A phenylalanine exposed on a β-sheet of RNA-binding protein 14 marks the site addressed here by a 72-residue helical minibinder. Every structure is a prediction, and every verdict on binding is calculated from those models, not measured.

Target sequence: MKIFVGNVDGADTTPEELAALFAPYGTVMSCAVMKQFAFVHMRENAGAVRAIEALHGHELRPGRALVVEMSRPRPLNTWKIFVGNVSAACTSQELRSLFERRGRVIECDVVKDYAFVHMEKEADAKAAIAQLNGKEVKGKRINVELSTKGMVPPGV

Starting binder: QSIRMAIYSVLFDLVFGLEDPDYAEARFLNLARKGKMSEKLAERIIKLALEYNNGKKEVADELSDTVMELFQ

Predicted structure:
């Protein structure tokens, strides 16, 4: 679970102090403290939810109530697809249409020669990857891969 | 609100090395464009985040200030 912590005095707060604040709620895997905000990575989702509920508004420093939020709002979509080698001639609408034939597309954005496609269901995302990886679109063969980041700590 | 939090989510991944840097860069730049934010600042944030992840923790203040500037 990725946790954003706002309204942090980074000059006065150490990663160890912030990690200790979250430790009663679960396993703190990583903690980074910046000048105005911090990040906390917790292993257990239930513990992270409890930490957010308990610590949002907590005054670690007098007069500075922490903003504690899930680093990303939980959208309905959980399946992100990265699309590489996208032709400059390919529009977001064209790419979206290709994926929509395989299932519900929540979002599709083309950035230069790459794109993201967010699909609602895992089975549809896997089917789209299998059918579209290596497909020629506007004269270029696209690379289509599932993004698994932001779920659990990296594994093998 | 959701674009800002999505940007923080990608920044989280860059800071802790939880995502392929090429994928994270593309996601970050796309979010910045959708939010009509400076792509130059976004590219700088990505570079600083990767340096932070690689052990150069002294960039933390500049990284933070640049993120605040991106959101203005």
């Amino acid at each position: 679970m990725k946790i954003f912590v706002g309204n942090v005095d980074g000059a006065d707060t150490t990663p160890e102090e912030l990690a200790a604040l979250f430790a009663p709620y679960g396993t703190v895997m990583s903690c980074a403290v910046m000048k105005q905000f911090a990040f906390v990575h917790m292993r257990e989702n239930a513990g992270a939810v409890r930490a957010i509920e308990a610590l949002h508004g907590h005054e670690l420093r007098p007069g500075r109530a922490l903003v504690v939020e899930m680093s990303r709002p939980r959208p309905l979509n959980t399946w992100k697809i990265f699309v590489g080698n996208v032709s400059a001639a390919c529009t977001s609408q064209e790419l979206r249409s290709l994926f929509e034939r395989r299932g519900r597309v929540i979002e599709c954005d083309v950035v230069k020669d790459y794109a993201f496609v967010h699909m609602e269901k895992e089975a549809d995302a896997k089917a789209a990857i299998a059918q579209l990886n290596g497909k020629e679109v506007k004269g270029k063969r696209i690379n289509v891969e599932l993004s698994t980041k932001g779920m659990v700590p990296p594994g093998v | 609100q959701s674009i800002r939090m999505a940007i923080y989510s990608v920044l989280f991944d860059l800071v802790f090395g939880l995502e392929d840097p090429d994928y994270a860069e593309a996601r970050f730049l796309n979010l910045a464009r959708k939010g009509k934010m400076s792509e130059k600042l976004a590219e700088r944030i990505i570079k600083l985040a990767l340096e932070y992840n690689n052990g150069k923790k002294e960039v933390a203040d500049e990284l933070s200030d640049t993120v605040m500037e991106l959101f203005q």

That phenylalanine is the target's Phe39, covered by the binder's first helix. Binder helix 2 reaches toward target Asp109, and helix 4 meets the loop around target Lys35. Each mutant alters the working design, the best binder so far, and is compared with it. Mutations made together share the outcome.

## Mutant 1

Q: What do Leu18→Ile, Glu19→Pro and Lys34→Gly do?

A: Predicted binding is much weaker, and no reliable complex emerges. Leu18 had rested on target His41, and Lys34 had paired with target Glu107. Proline constrains a loop and glycine loosens a helix, so the binder's own shape may also suffer.

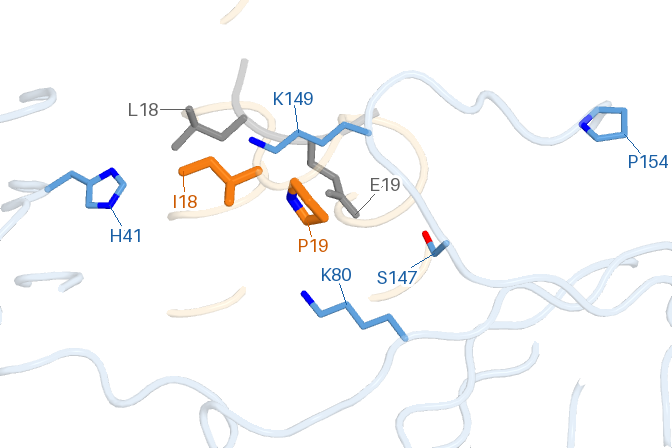
Leu18→Ile and Glu19→Pro near target His41 and Lys80, with old side chains gray, new ones orange and target residues blue. Here and below, any dashes link polar atoms that lie close in one sampled model; the description keeps to bonds found in a majority of the models.

## Mutant 2

Q: How do Asp22→Phe and Ser64→Asn fare?

A: They are predicted to strengthen binding, and both enter the working design. In helix 2, Phe22 lies against target Tyr114 and Pro153, where aspartate made no lasting contact. In helix 4, Asn64 keeps serine's hydrogen bonds to target Gln36, adds one to the Lys35 backbone, and reaches Met34 and Phe37. Either closer fit could help.

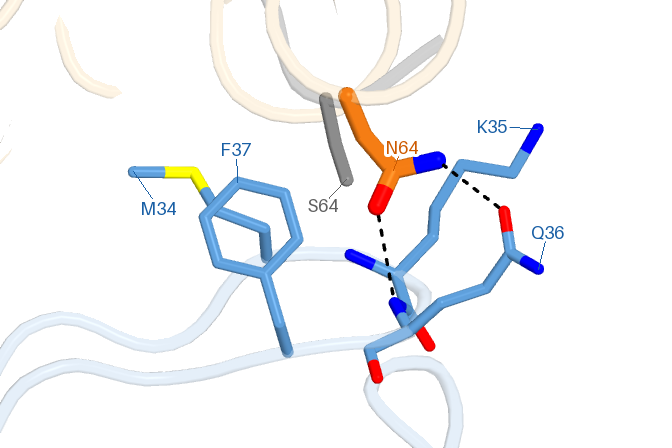
Ser64→Asn beside target Met34, Lys35, Gln36 and Phe37.

## Mutant 3

Q: What follows from Asp13→Lys, Leu18→Phe and Arg27→Lys?

A: A large predicted loss, with no dependable pose. Asp13 had formed a salt bridge with target Lys2, which a lysine would probably repel. The mutations also disturb Leu18's contact with target His41 and Arg27's bridges to target Glu107 and Asp109.

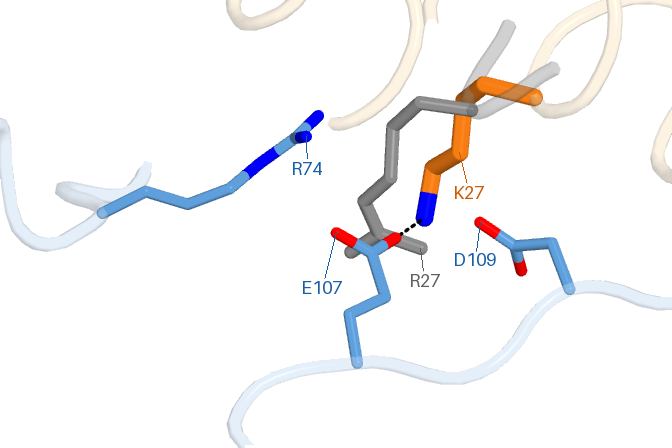
Arg27→Lys near target Arg74, Glu107 and Asp109.

## Mutant 4

Q: What about Asp13→Glu with Asn30→His?

A: The pair is expected to reduce affinity. Glu13 still bridges to target Lys2 and also reaches Arg74. His30, in helix 2, touches target Asp109 but lacks asparagine's hydrogen bond, a possible cost. Binder Lys34 also loses its salt bridge.

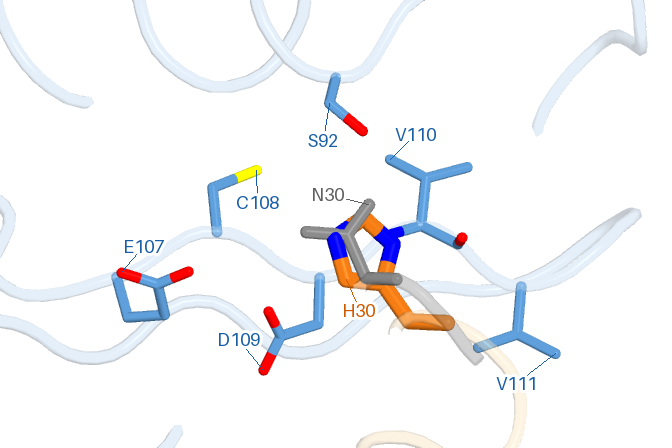
Asn30→His beside target Asp109 and Val110.

## Mutant 5

Q: How does binding respond to Asp13→Arg and Glu19→Asp?

A: It is predicted to weaken sharply, leaving no trustworthy pose. Position 13 again sets a positive charge against target Lys2, while the shorter Asp19 may fall short of target Lys80, glutamate's salt-bridge partner.

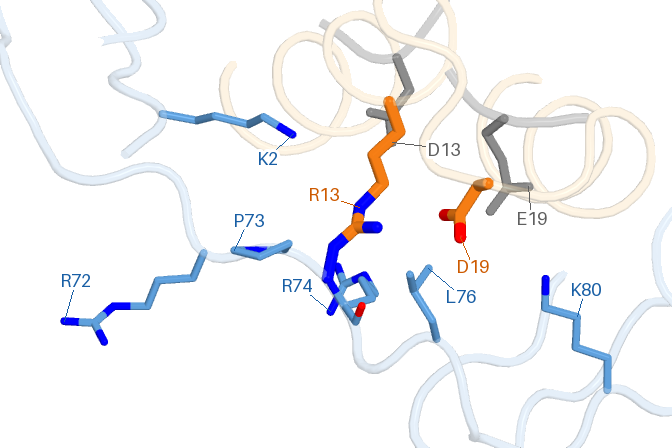
Asp13→Arg and Glu19→Asp near target Lys2, Arg74 and Lys80.

## Mutant 6

Q: What comes of Ser9→Asp, Glu25→Arg and Leu29→Ile?

A: Predicted binding is stronger, and all three are kept. In helix 1, Asp9 retains serine's hydrogen bond to target Ser71 and forms salt bridges with Lys2 and Arg74, plausibly suiting this basic patch. Arg25 hydrogen-bonds to target Tyr114, which glutamate only grazed, although it approaches the like-charged Lys112. Ile29 rests on target Val111, as leucine did.

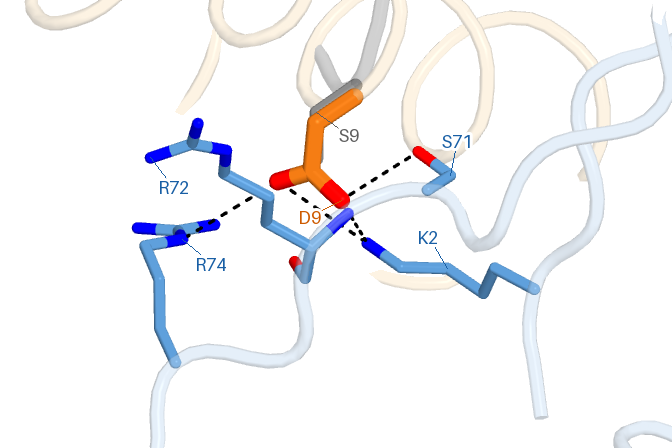
Ser9→Asp among target Lys2, Ser71 and Arg74.

## Mutant 7

Q: What happens with Ile29→Leu, Asn30→His and Thr66→Ala?

A: These are predicted to weaken binding. Leu29 only brushes target Val111, and His30 loses the hydrogen bond that Asn30 now makes to the target's Val110 backbone. Position 66 stays off the interface, so helix 2 is the likelier cause.

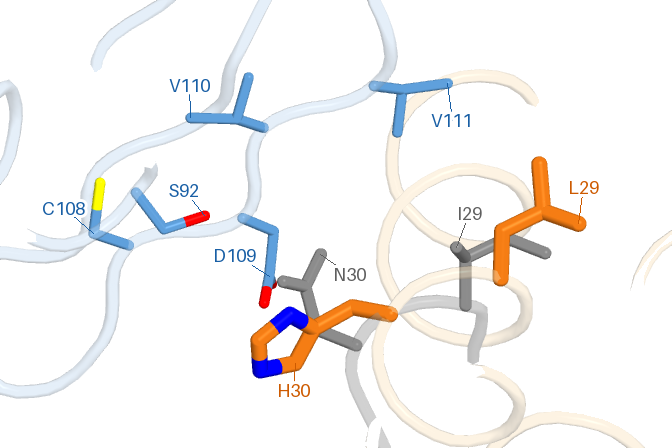
Asn30→His and Ile29→Leu along target Asp109, Val110 and Val111.

## Mutant 8

Q: What is the effect of Asp9→Glu, Ala26→His and Val67→Tyr?

A: Expected affinity falls steeply. Glu9 keeps the salt bridges but loses the hydrogen bond to target Ser71. His26 adds contacts with target Asp109, Tyr114 and Phe116, and Tyr67 leans on target Phe37. Yet binder Phe22 and Arg25 lose their hydrogen bonds to target Tyr114, suggesting that added bulk displaces helix 2.

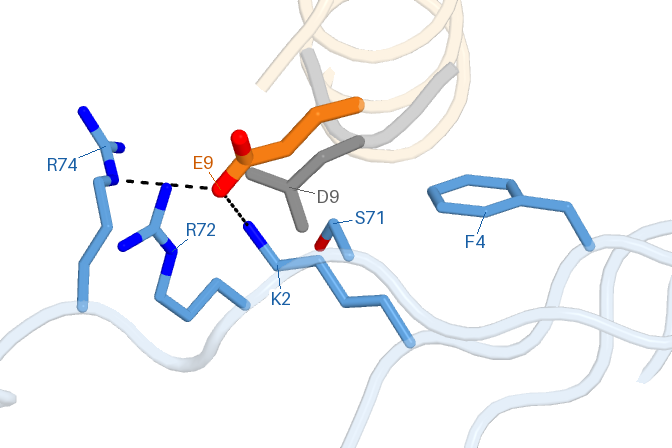
Asp9→Glu near target Lys2, Ser71 and Arg74.

## Mutant 9

Q: Where do Asp9→Asn, Phe12→Met and Ala60→Glu lead?

A: To a predicted loss. Neutral Asn9 hydrogen-bonds to target Lys2 and Ser71 but cannot form salt bridges. Met12 still touches target Phe39 but gives up Val40 and His41, perhaps covering the sheet less well than a ring. Position 60 remains marginal.

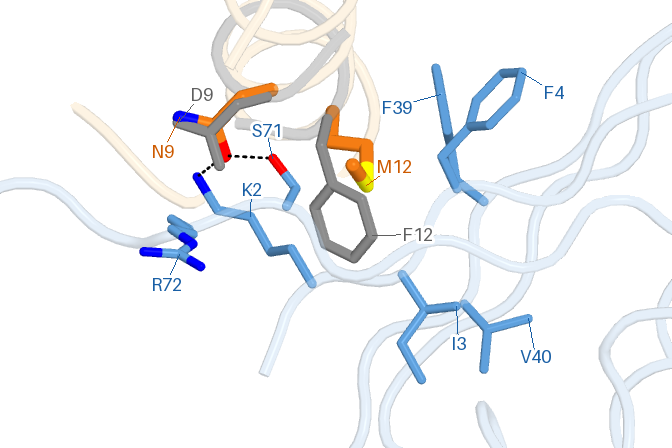
Phe12→Met and Asp9→Asn near target Lys2, Phe39, Val40 and Ser71.

## Mutant 10

Q: How do Arg27→Met and Asp61→Leu compare?

A: Predicted binding is weaker. Met27 touches target Arg74 without arginine's charge repulsion, but surrenders the salt bridges to Glu107 and Asp109, which probably matter more. Leu61 lies against target Lys35, as aspartate did.

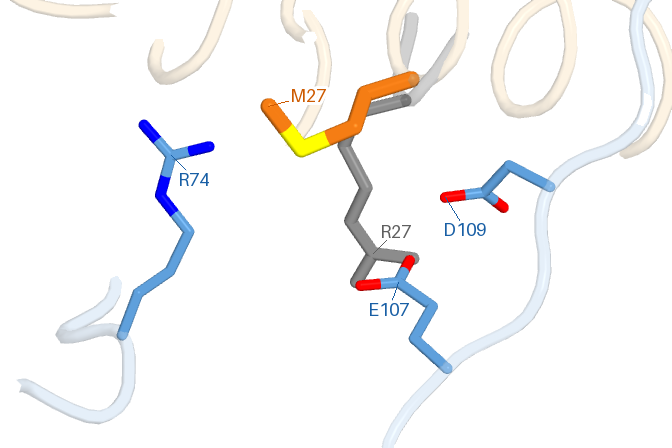
Arg27→Met near target Arg74, Glu107 and Asp109.

## Mutant 11

Q: What do Arg25→Glu and Asn64→Asp bring?

A: They are expected to reduce affinity. Asp64 preserves asparagine's contacts and adds a hydrogen bond to the target's Phe37 backbone. Glu25, however, only skims target Val111 and Tyr114, and binder Phe22 loses its backbone bond to Tyr114. That loosening may explain the result.

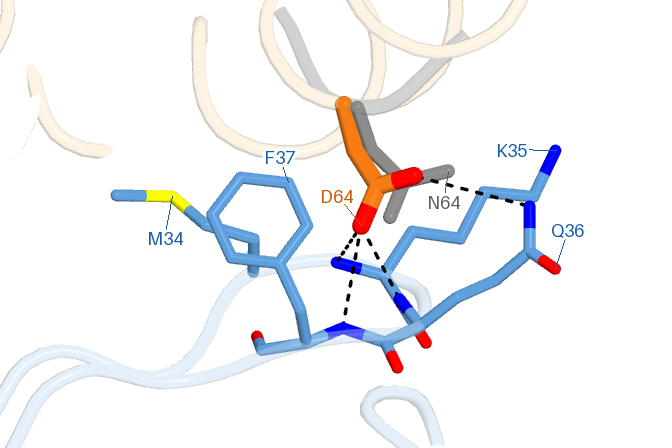
Asn64→Asp against target Met34, Lys35, Gln36 and Phe37.

## Mutant 12

Q: What results from Lys40→Glu and Ala42→Gly?

A: A predicted gain, and both join the working design. These helix 3 positions make no steady contact with the target before or after, so the contacts offer no explanation.

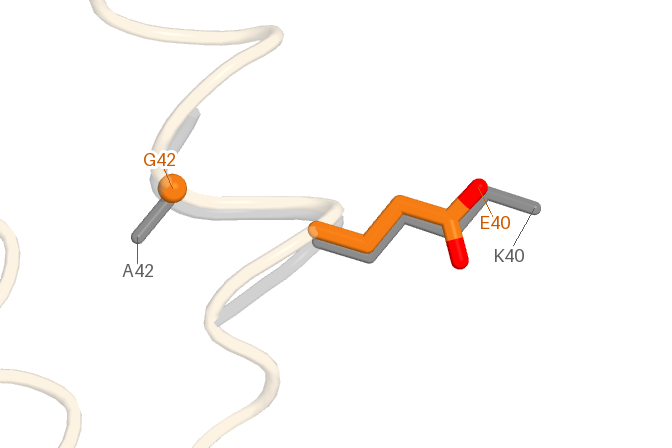
Lys40→Glu and Ala42→Gly, with no target residue near enough to draw.

## Mutant 13

Q: What do Phe16→Tyr and Tyr52→Arg do?

A: They are predicted to weaken binding greatly, and the model finds no convincing pose. Phe16 had nestled against target Ser30, Cys31, Ala32 and Phe39, while Tyr52 covered target Ala32 and Met34. A hydroxyl and a charge may both be unwelcome on this largely nonpolar surface.

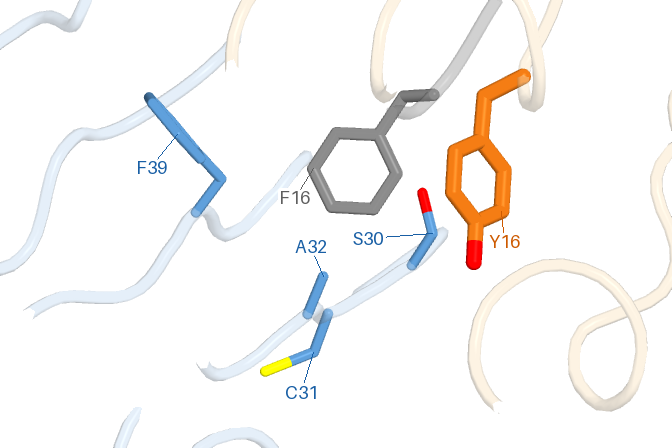
Phe16→Tyr by target Ser30, Cys31, Ala32 and Phe39.

## Mutant 14

Q: How do Phe22→Asp, Arg25→Glu and Ile29→Met fare together?

A: Predicted binding is far weaker. Asp22 loses the ring's packing on target Tyr114 and Phe116, and neither Glu25 nor Met29 holds a contact. Binder Asn30 and Arg33 lose contacts too, as though helix 2 were peeling away.

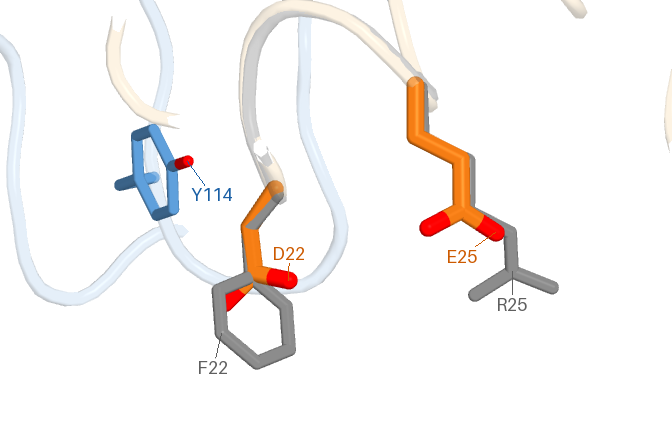
Phe22→Asp and Arg25→Glu near target Tyr114, with the old binder overlaid on the new pose.

## Mutant 15

Q: What about Tyr23→His and Lys34→Glu?

A: The result is a predicted loss. His23 reproduces tyrosine's contacts with target Lys80, Phe116 and His118, and Lys34 had only grazed target Glu107. The contacts explain little, though a smaller ring or an acid near Glu107 could be responsible.

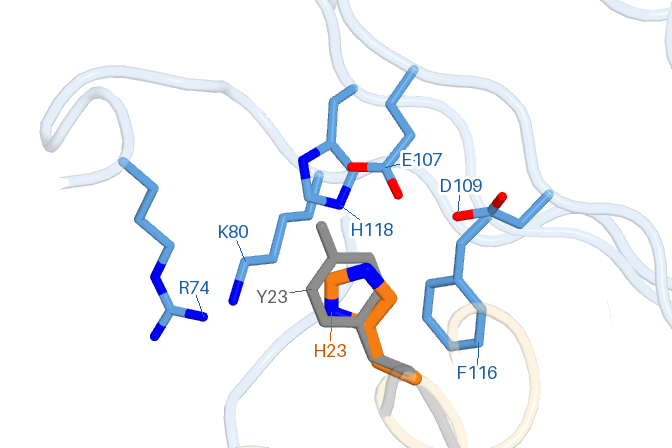
Tyr23→His beside target Lys80, Phe116 and His118.

## Mutant 16

Q: What follows from Asp9→Ser and Arg25→Met?

A: They are expected to reduce affinity markedly. Ser9 trades the salt bridge with target Lys2 for a hydrogen bond and loses Ser71. Met25 touches the target only lightly, and binder Phe22 and Asn30 lose their bonds to target Tyr114 and Val110. Both regions appear less firmly held.

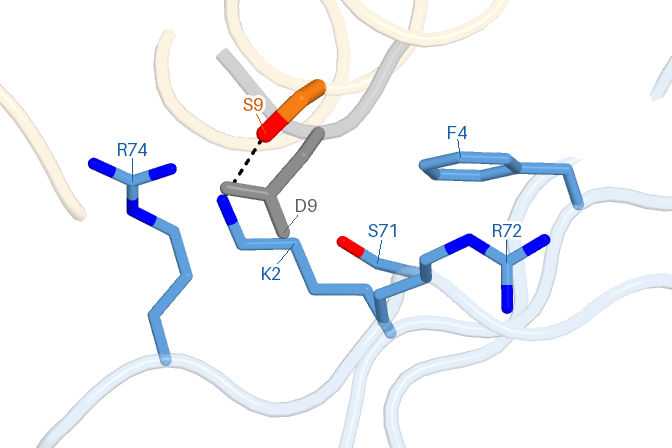
Asp9→Ser near target Lys2 and Ser71.

## Mutant 17

Q: What is the effect of Asp9→His and Phe16→Tyr?

A: A large predicted loss, without a credible pose. Histidine removes the negative charge facing target Lys2, and tyrosine again brings a hydroxyl toward target Ala32 and Phe39. Both Tyr16 mutants fare badly, but neither isolates that mutation.

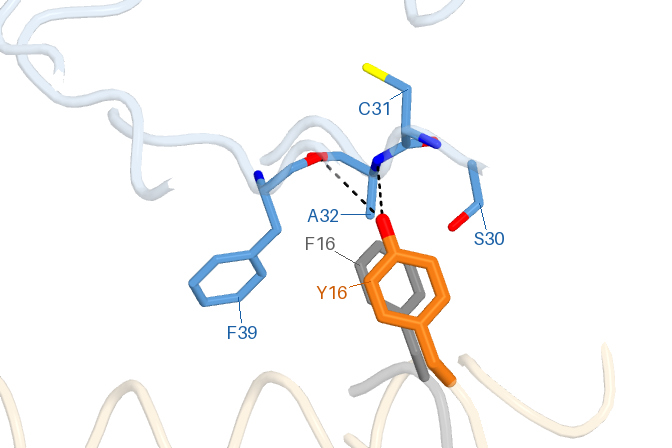
Phe16→Tyr facing target Ser30, Cys31, Ala32 and Phe39.

## What the target favors

The best design overall is mutant 12, with much stronger predicted binding than the start and a confidently modelled interface. It carries Ser9→Asp, Asp22→Phe, Glu25→Arg, Leu29→Ile, Lys40→Glu, Ala42→Gly and Ser64→Asn.

Final binder: QSIRMAIYDVLFDLVFGLEDPFYARARFINLARKGKMSEELGERIIKLALEYNNGKKEVADELNDTVMELFQ

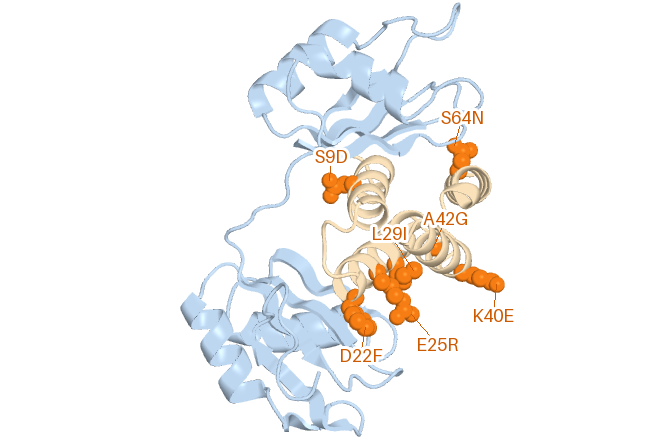
The final complex, with the target pale blue, the binder pale orange and side chains changed from the start as orange spheres.

No mutation was tested alone, so these preferences are inferences. The predictions favor nonpolar and aromatic cover for the sheet around target Phe39, supplied by binder Tyr8, Leu11, Phe12 and Phe16, with Tyr52 on target Met34. Beside it, target Lys2 favors short acids at binder positions 9 and 13.

Along binder helix 2, the models prefer Phe22 and Tyr23 against target Tyr114, Phe116 and His118, a small residue at 26, and Ile29 on target Val111. Arg27 answers the target's acidic Glu107 and Asp109, and Arg25 is preferred despite nearby target Lys112. Asparagines at binder positions 30 and 64 hydrogen-bond to the target's backbone.

The predictions argue against positive charge at binder position 13, replacing Asp9, tyrosine at 16, histidine at 30, an acid at 22 or 25, and extra bulk that wins new contacts at the expense of existing hydrogen bonds.